Scientist: How does a small protein grip a surface that mixes greasy side chains, charged ones and strands whose backbones need hydrogen-bond partners? That is the problem posed by a DUF4258 domain-containing protein from Thermococcus.

The target sequence is: MVEVRFTGHAVEALRKREIAGEDVISALQNPDIRAVDMLTGHFIAVKKNGRWLVVVYDAAHEGIEVVTVYEVSRKTQIERRIKKGRWVEV

The starting minibinder, 76 residues long, is: QLKDDLKNSRLLLLEIQFKVGNKKPKTFYHPPDPIPEDESEEKIEKIKEGLKKKTLKVIRKFYGDFEVVKVIFKKN

This is the structural model for those sequences.
């Protein structure tokens, strides 16, 4: 069992951006792209479900903590970060 | 606070404890990785080795040279 917790910031992001928690769990379980952000050390899960859902999270012994979530409309925003080496696929 | 679980998948959990010079050891926790339900033990071992190699590359990018102290694989 891997627990998934949401920070207060992540909960507010879900509400403000009308993102379903179910979609976040789906992205964490089966991402289209999974990376680490070399600037922050957070993991990134990306999943296309209409728009491109981006989940920013930490992994630790006790489970996963979602730091924030957002959506982008264009895959090129994601591809640029990977090409520049900011996000390194894992 | 919102809470959920990743219960319905077979998950592979990798932890690597590593050390940079004489500093205190740190632990890198790789995100849970799903394992296909019908995967053979031989393929699972190949998946583990691949995951370990990729994770060591990430650690090197963040920290430079390091020494591996412990590698732990867990299943959900």
């Amino acid at each position: 069992m891997v627990e998934v917790r949401f920070t207060g910031h992540a909960v507010e992001a879900l509400r403000k951006r009308e993102i379903a928690g179910e979609d976040v769990i789906s992205a964490l379980q089966n991402p289209d792209i999974r990376a680490v952000d070399m600037l922050t050390g957070h993991f990134i899960a990306v999943k296309k479900n209409g728009r491109w859902l981006v989940v920013v999270y930490d992994a630790a012994h006790e489970g996963i903590e979602v730091v924030t979530v957002y959506e982008v409309s264009r895959k090129t925003q994601i591809e640029r970060r990977i090409k520049k080496g900011r996000w390194v696929e894992v | 606070q919102l809470k959920d679980d990743l219960k319905n998948s077979r998950l592979l959990l990798l932890e690597i404890q590593f050390k940079v010079g004489n500093k205190k050891p740190k632990t890198f926790y790789h995100p849970p990785d799903p394992i296909p339900e019908d995967e053979s033990e031989e393929k699972i071992e190949k998946i583990k080795e691949g995951l370990k190699k990729k994770t060591l590359k990430v650690i090197r990018k963040f920290y430079g040279d390091f020494e591996v102290v412990k590698v732990i694989f867990k299943k959900n």

Colleague: It has to cover nonpolar surface without leaving polar groups buried and unpaired. All the structures and binding effects here come from computational prediction, with no laboratory measurement behind them. Each trial is compared with the baseline, the best design so far.

Scientist: What does L2F/Y29F/P31V do to the starting binder?

Colleague: Predicted binding is weaker. Two loop residues change and a strand tyrosine loses its hydroxyl, but neither this variant nor the start is placed reliably on the target, so contacts cannot explain it.

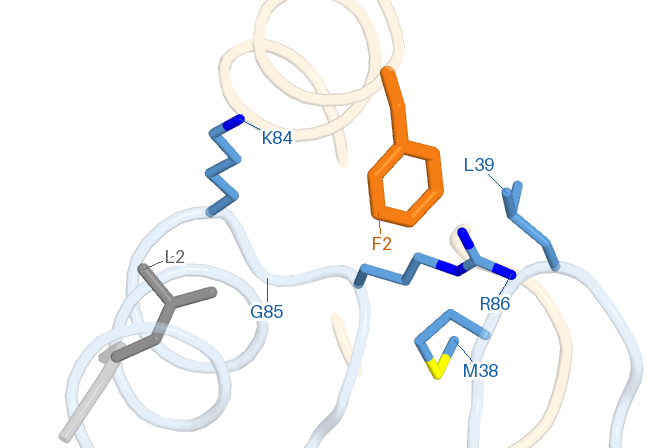
L2F near target Met38, Leu39 and Arg86, with the old binder laid onto the new pose; close-ups show the old side chain gray, the new one orange and target residues blue. Each close-up shows one of several predicted models, with close polar atoms joined by dashes; the text goes by what most predictions agree on, which may be fewer bonds.

Scientist: And L6H/Y29L?

Colleague: That weakens predicted binding. One strand position turns more polar and another loses its aromatic ring, with the docking still uncertain.

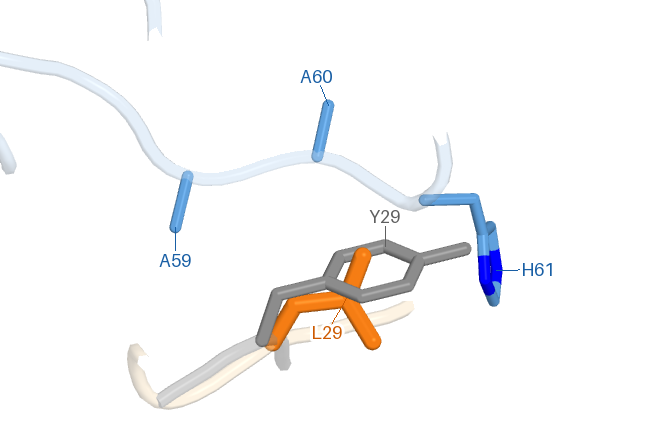
Y29L beside target Ala59, Ala60 and His61.

Scientist: How about Q1M/K3I/F28L?

Colleague: Binding is predicted to be weaker. The binder's amino terminus becomes greasier and its third strand loses a ring, but no dependable arrangement emerges.

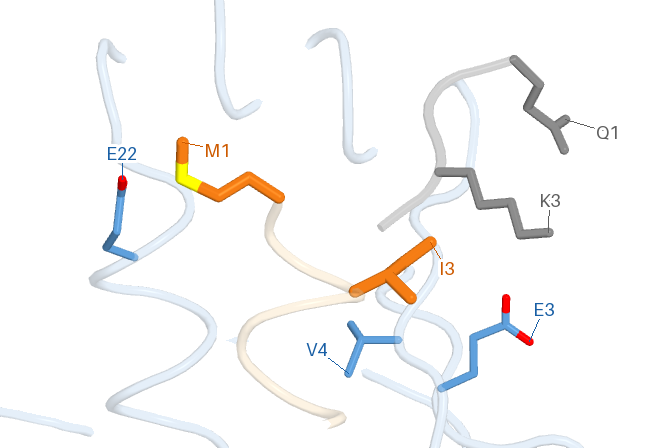
K3I and Q1M near target Glu3, Val4 and Glu22, with the old binder laid onto the new pose.

Scientist: What comes of Y29E/P31F?

Colleague: Weaker predicted binding. These replacements put an acid in the third strand and an aromatic ring in the following loop. The placement is too doubtful to blame either.

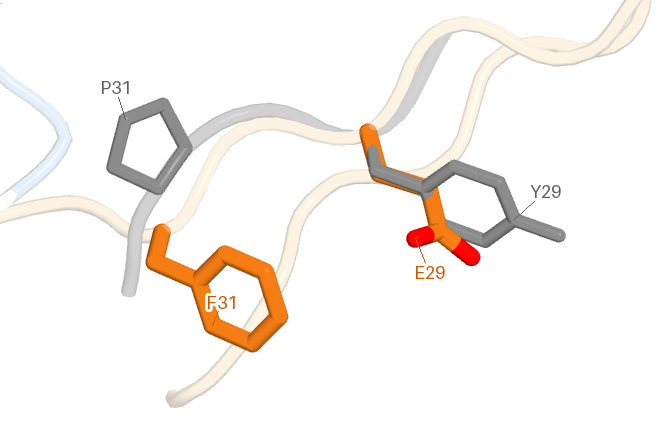
P31F and Y29E, with the old binder laid onto the new pose and no target residue close enough to draw.

Scientist: And the neighbouring replacements F28L/Y29F/H30L?

Colleague: Predicted binding comes out weaker. The stretch becomes wholly nonpolar, yet there is no trustworthy interface to interpret. The start remains the baseline.

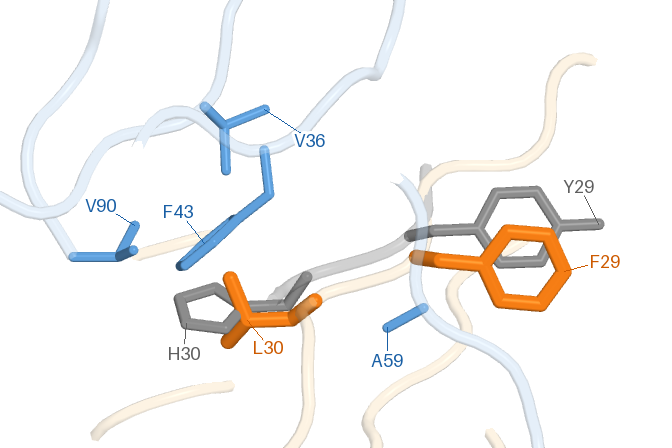
Y29F and H30L near target Val36, Phe43, Ala59 and Val90, with the old binder laid onto the new pose.

Scientist: What happens with D4Y/D33L?

Colleague: Predicted binding is much stronger, and this becomes the baseline. The binder now has a well-defined position. Its Tyr4, in the first strand, pairs backbone to backbone with target Val4 and rests against target Phe6, Gly21, Glu22 and Ile25. Binder Leu33, in the fourth strand, only grazes target Arg34.

A ring plausibly suits this spot between strand and helix better than an aspartate, which is costly to bury and could repel target Glu22. The contacts point toward D4Y, though the trial does not separate the replacements.

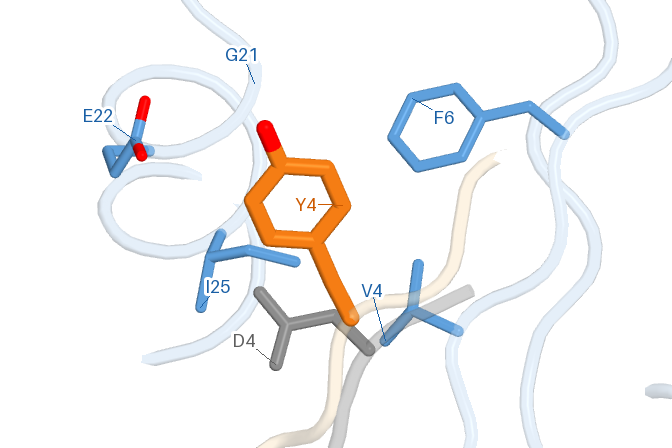
D4Y among target Val4, Phe6, Gly21, Glu22 and Ile25.

Scientist: From there, what does L6M/R10A do?

Colleague: Predicted binding is about the same, so neither is kept. Like leucine, binder Met6 bonds to the backbone of target Val2 and contacts target Val2, Val4 and Gln29; it also reaches Ile25. Binder position 10 only brushes target Val2 either way. New interactions elsewhere, including a salt bridge from binder Lys3 to target Glu3, bring no clear advantage.

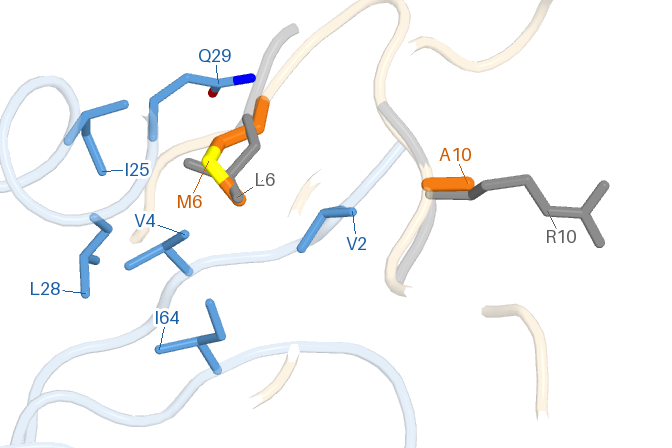
L6M and R10A with target Val2, Val4, Ile25 and Gln29.

Scientist: And L6D/K54V?

Colleague: Predicted binding is far weaker, and the binder no longer docks convincingly. In the baseline, binder Leu6 lies against target Val2 and Val4, while Lys54 in the binder's helix hydrogen-bonds to the backbone of target Val90. Aspartate would bring charge to a greasy patch, and valine's side chain cannot make that bond. Either could contribute.

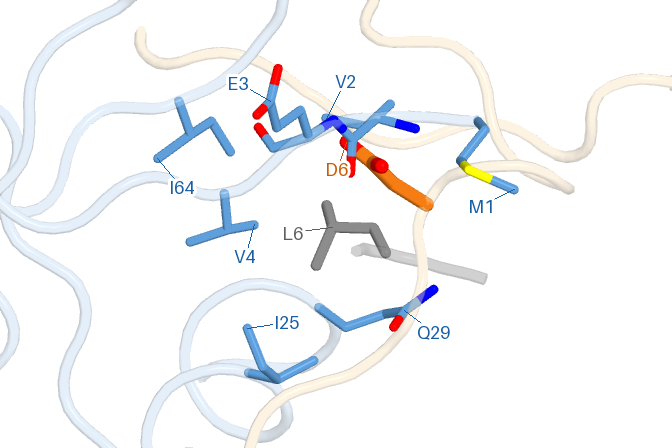
L6D near target Val2, Val4, Ile25 and Gln29, with the variant laid onto the earlier design's pose.

Scientist: How does Y4F/Y29P fare?

Colleague: It has much weaker predicted binding. Binder Phe4 keeps the tyrosine's contacts, but Pro29 only skims target Phe43, where Tyr29 sits snugly. Binder Phe28 and Val58 also lose target Val90. Proline lacks a backbone amide hydrogen and often distorts strands, which makes Y29P the likelier cause, though it is not isolated.

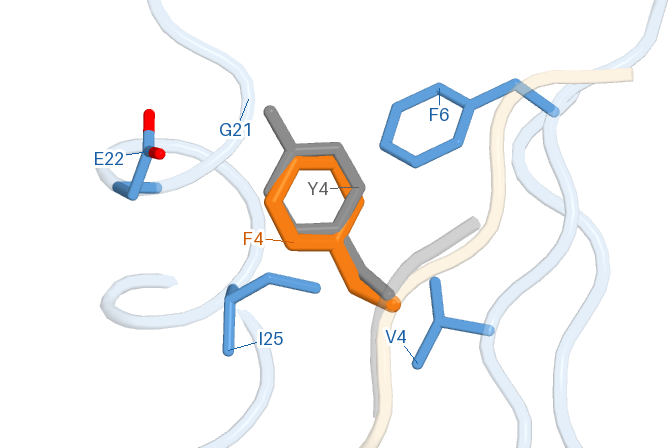
Y4F among target Val4, Phe6, Gly21, Glu22 and Ile25.

Scientist: What about D5K/P34I?

Colleague: Predicted binding strengthens, and both join the baseline. Binder Pro34 hardly reaches target Leu28 and Gln29, whereas Ile34 nestles against both and against target Ile64. Isoleucine suits a strand and seems to fill this space better. Binder position 5 contacts target Met1 before and after, though lysine may be more comfortable near target Glu3.

Elsewhere, binder Leu2 gains a backbone bond with target Phe6, and binder Tyr4 a hydrogen bond to the backbone of target Glu22, while binder Ser9 loses one to target Gln29. The gain belongs to the pair.

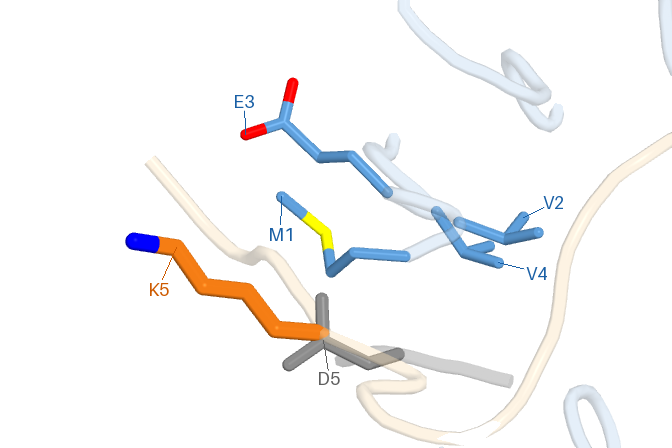
D5K beside target Met1, Val2, Glu3 and Val4.

Scientist: What is the result of Y4P/E37Q/Y63D?

Colleague: Far weaker binding is predicted. Binder Pro4 keeps a backbone bond with target Val4 but loses Gly21 and Glu22 on the target's helix, and the bond from binder Leu2 to target Phe6 disappears. In the binder's helix, Asp63 gives up the tyrosine's contact with target Met38. Losing both rings probably outweighs a new hydrogen bond from binder Gln37 to the backbone of target Met1.

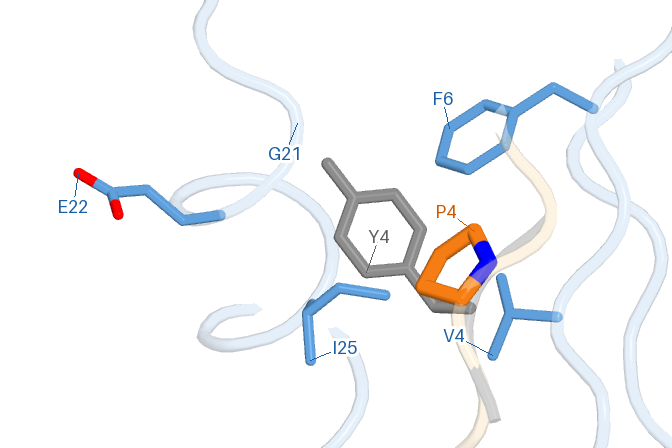
Y4P with target Val4, Phe6, Gly21, Glu22 and Ile25.

Scientist: And P31K/F62K?

Colleague: Predicted binding becomes much weaker, with no reliable placement left. In the baseline, the binder's loop residue Pro31 sits against target Arg34, Val36, Phe43 and Val90, and its helical Phe62 against target Met38 and Val88. Both lysines bring charge to largely nonpolar surfaces, and the one at 31 might also repel target Arg34.

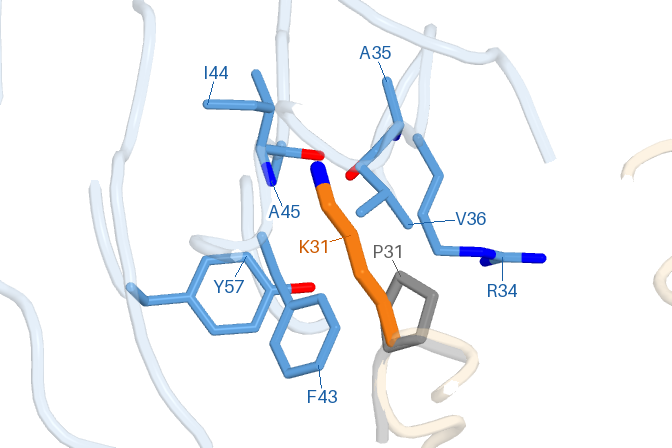
P31K near target Arg34, Val36, Phe43 and Tyr57, with the variant laid onto the earlier design's pose.

Scientist: What does L13R/Y29Q/H30G give?

Colleague: Essentially unchanged predicted binding, so the baseline stands. Binder Arg13, in the second strand, hydrogen-bonds to the backbone of target Ala60 and His61. However, binder Gln29 loosens on target Phe43, and Gly30 forfeits the histidine's contacts with target Arg34 and Val90. Binder Pro32 gains target Tyr57 and Ile64. Gains and losses may simply cancel.

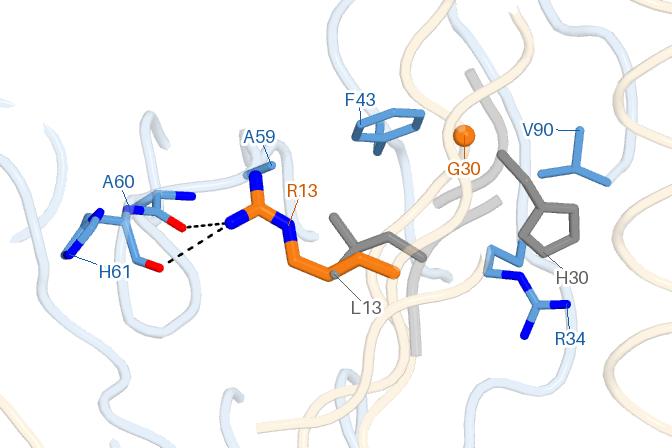
H30G and L13R with target Arg34, Phe43, Ala60, His61 and Val90.

Scientist: And Y29Q/H30G/F62K?

Colleague: This trial gives stronger predicted binding, and all three are carried forward. Binder Gln29 lies against target Phe43 and adds Ala59. Binder Gly30 again gives up the histidine's contacts, while Pro32 gains target Tyr57 and Ile64, perhaps because glycine lets the loop settle differently. Target Val36 now meets binder Val58 instead of Phe28 and Pro31.

Binder Lys62 loses target Val88 and scarcely meets Met38, so its contacts do not explain the improvement. Still, lysine is tolerated there, which suggests that P31K is the main problem in P31K/F62K.

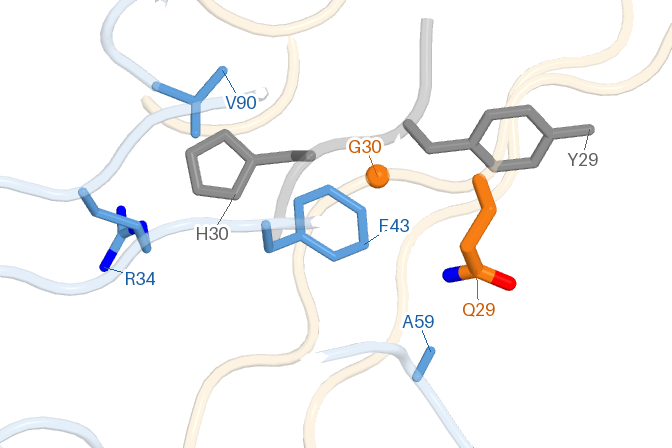
Y29Q and H30G with target Arg34, Phe43, Ala59 and Val90.

Scientist: How does K3Y/L6V compare?

Colleague: Predicted binding holds roughly level, and the baseline stays. Binder position 3 leans on target Arg5 with either side chain. Binder Val6 keeps the backbone bond to target Val2 and the contact with Gln29, but loses packing against target Val2 and Ile25. A smaller nonpolar residue appears adequate here.

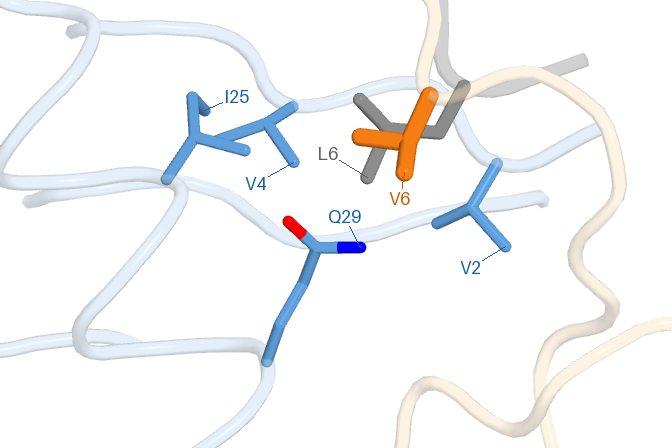
L6V with target Val2, Val4, Ile25 and Gln29.

Scientist: What about Q1M/L2E/K43S?

Colleague: There is little change in predicted binding, and none is adopted. Binder Glu2 loses the leucine's packing against target Phe6 but preserves their backbone bond, which may be what matters. Binder position 1 stays at the fringe, and position 43 makes no lasting contact with the target.

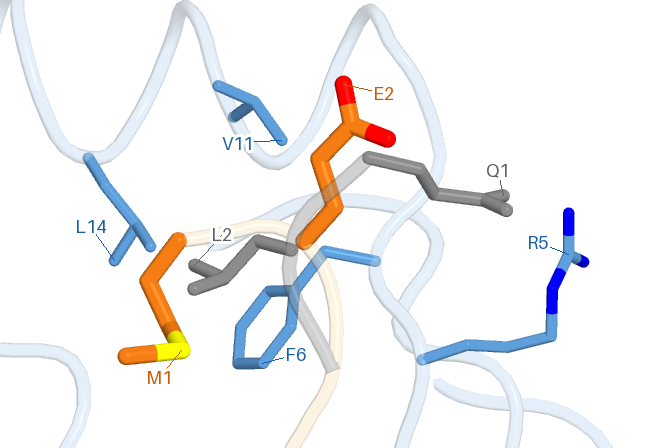
L2E and Q1M near target Arg5, Phe6, Val11 and Leu14.

Scientist: And S9Q/I34Q?

Colleague: Binding is predicted to be far weaker, so the baseline is retained. Binder Gln9 keeps the backbone bond with target Met1 and adds contact with target Val2. Binder Gln34 still meets target Val2, Gln29 and Ile64, but trades packing against Leu28 for a hydrogen bond to its backbone. The contacts alone hardly explain so large a loss. Stripping water from an amide in this greasy spot may cost more than the bond repays.

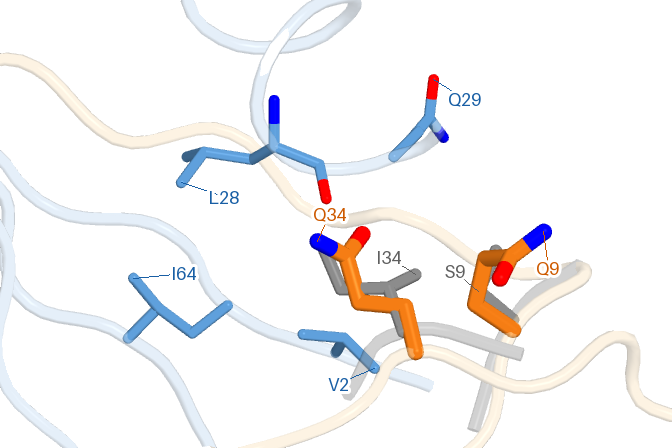
I34Q and S9Q with target Val2, Leu28, Gln29 and Ile64.

Scientist: Which design ranks highest overall?

Colleague: The one carrying D4Y/D5K/Y29Q/H30G/D33L/P34I/F62K, with a confidently modelled interface and much stronger predicted binding than the start.

Its sequence is: QLKYKLKNSRLLLLEIQFKVGNKKPKTFQGPPLIIPEDESEEKIEKIKEGLKKKTLKVIRKKYGDFEVVKVIFKKN

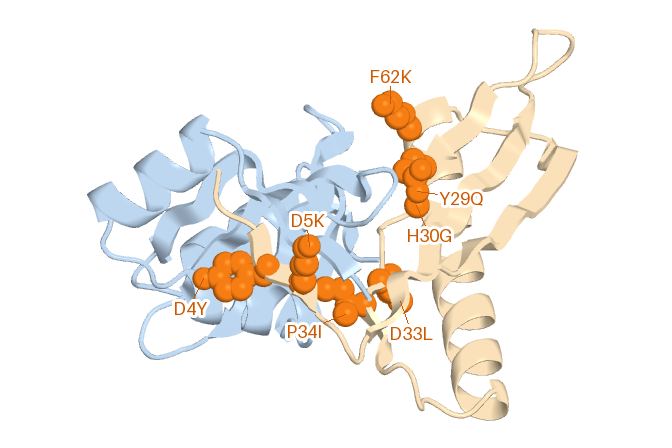
The whole final complex, with the target pale blue, the binder pale orange and side chains that differ from the start as orange spheres.

Scientist: So what does this target want from a binder?

Colleague: The predictions favor backbone pairing along the target's amino terminus, with binder positions 2, 4, 6 and 9 bonding to target Phe6, Val4, Val2 and Met1. Binder position 4 suits an aromatic ring that reaches the target's helix, and position 6 a nonpolar side chain, with leucine, methionine and valine all tolerated.

They also favor isoleucine at binder position 34, against target Val2, Leu28 and Ile64, and prolines at 31 and 32, against target Phe43. Glutamine and glycine fit just before those prolines, while binder Val58 covers target Val36, Met38 and Val88. Side chains at binder positions 1, 2, 3, 10 and 43 appear forgiving.

Because every trial combines replacements, the warnings are inferences. In the binder, the predictions argue against proline at strand positions 4 and 29, aspartate at 4 or 6, lysine at 31 and glutamine at 34.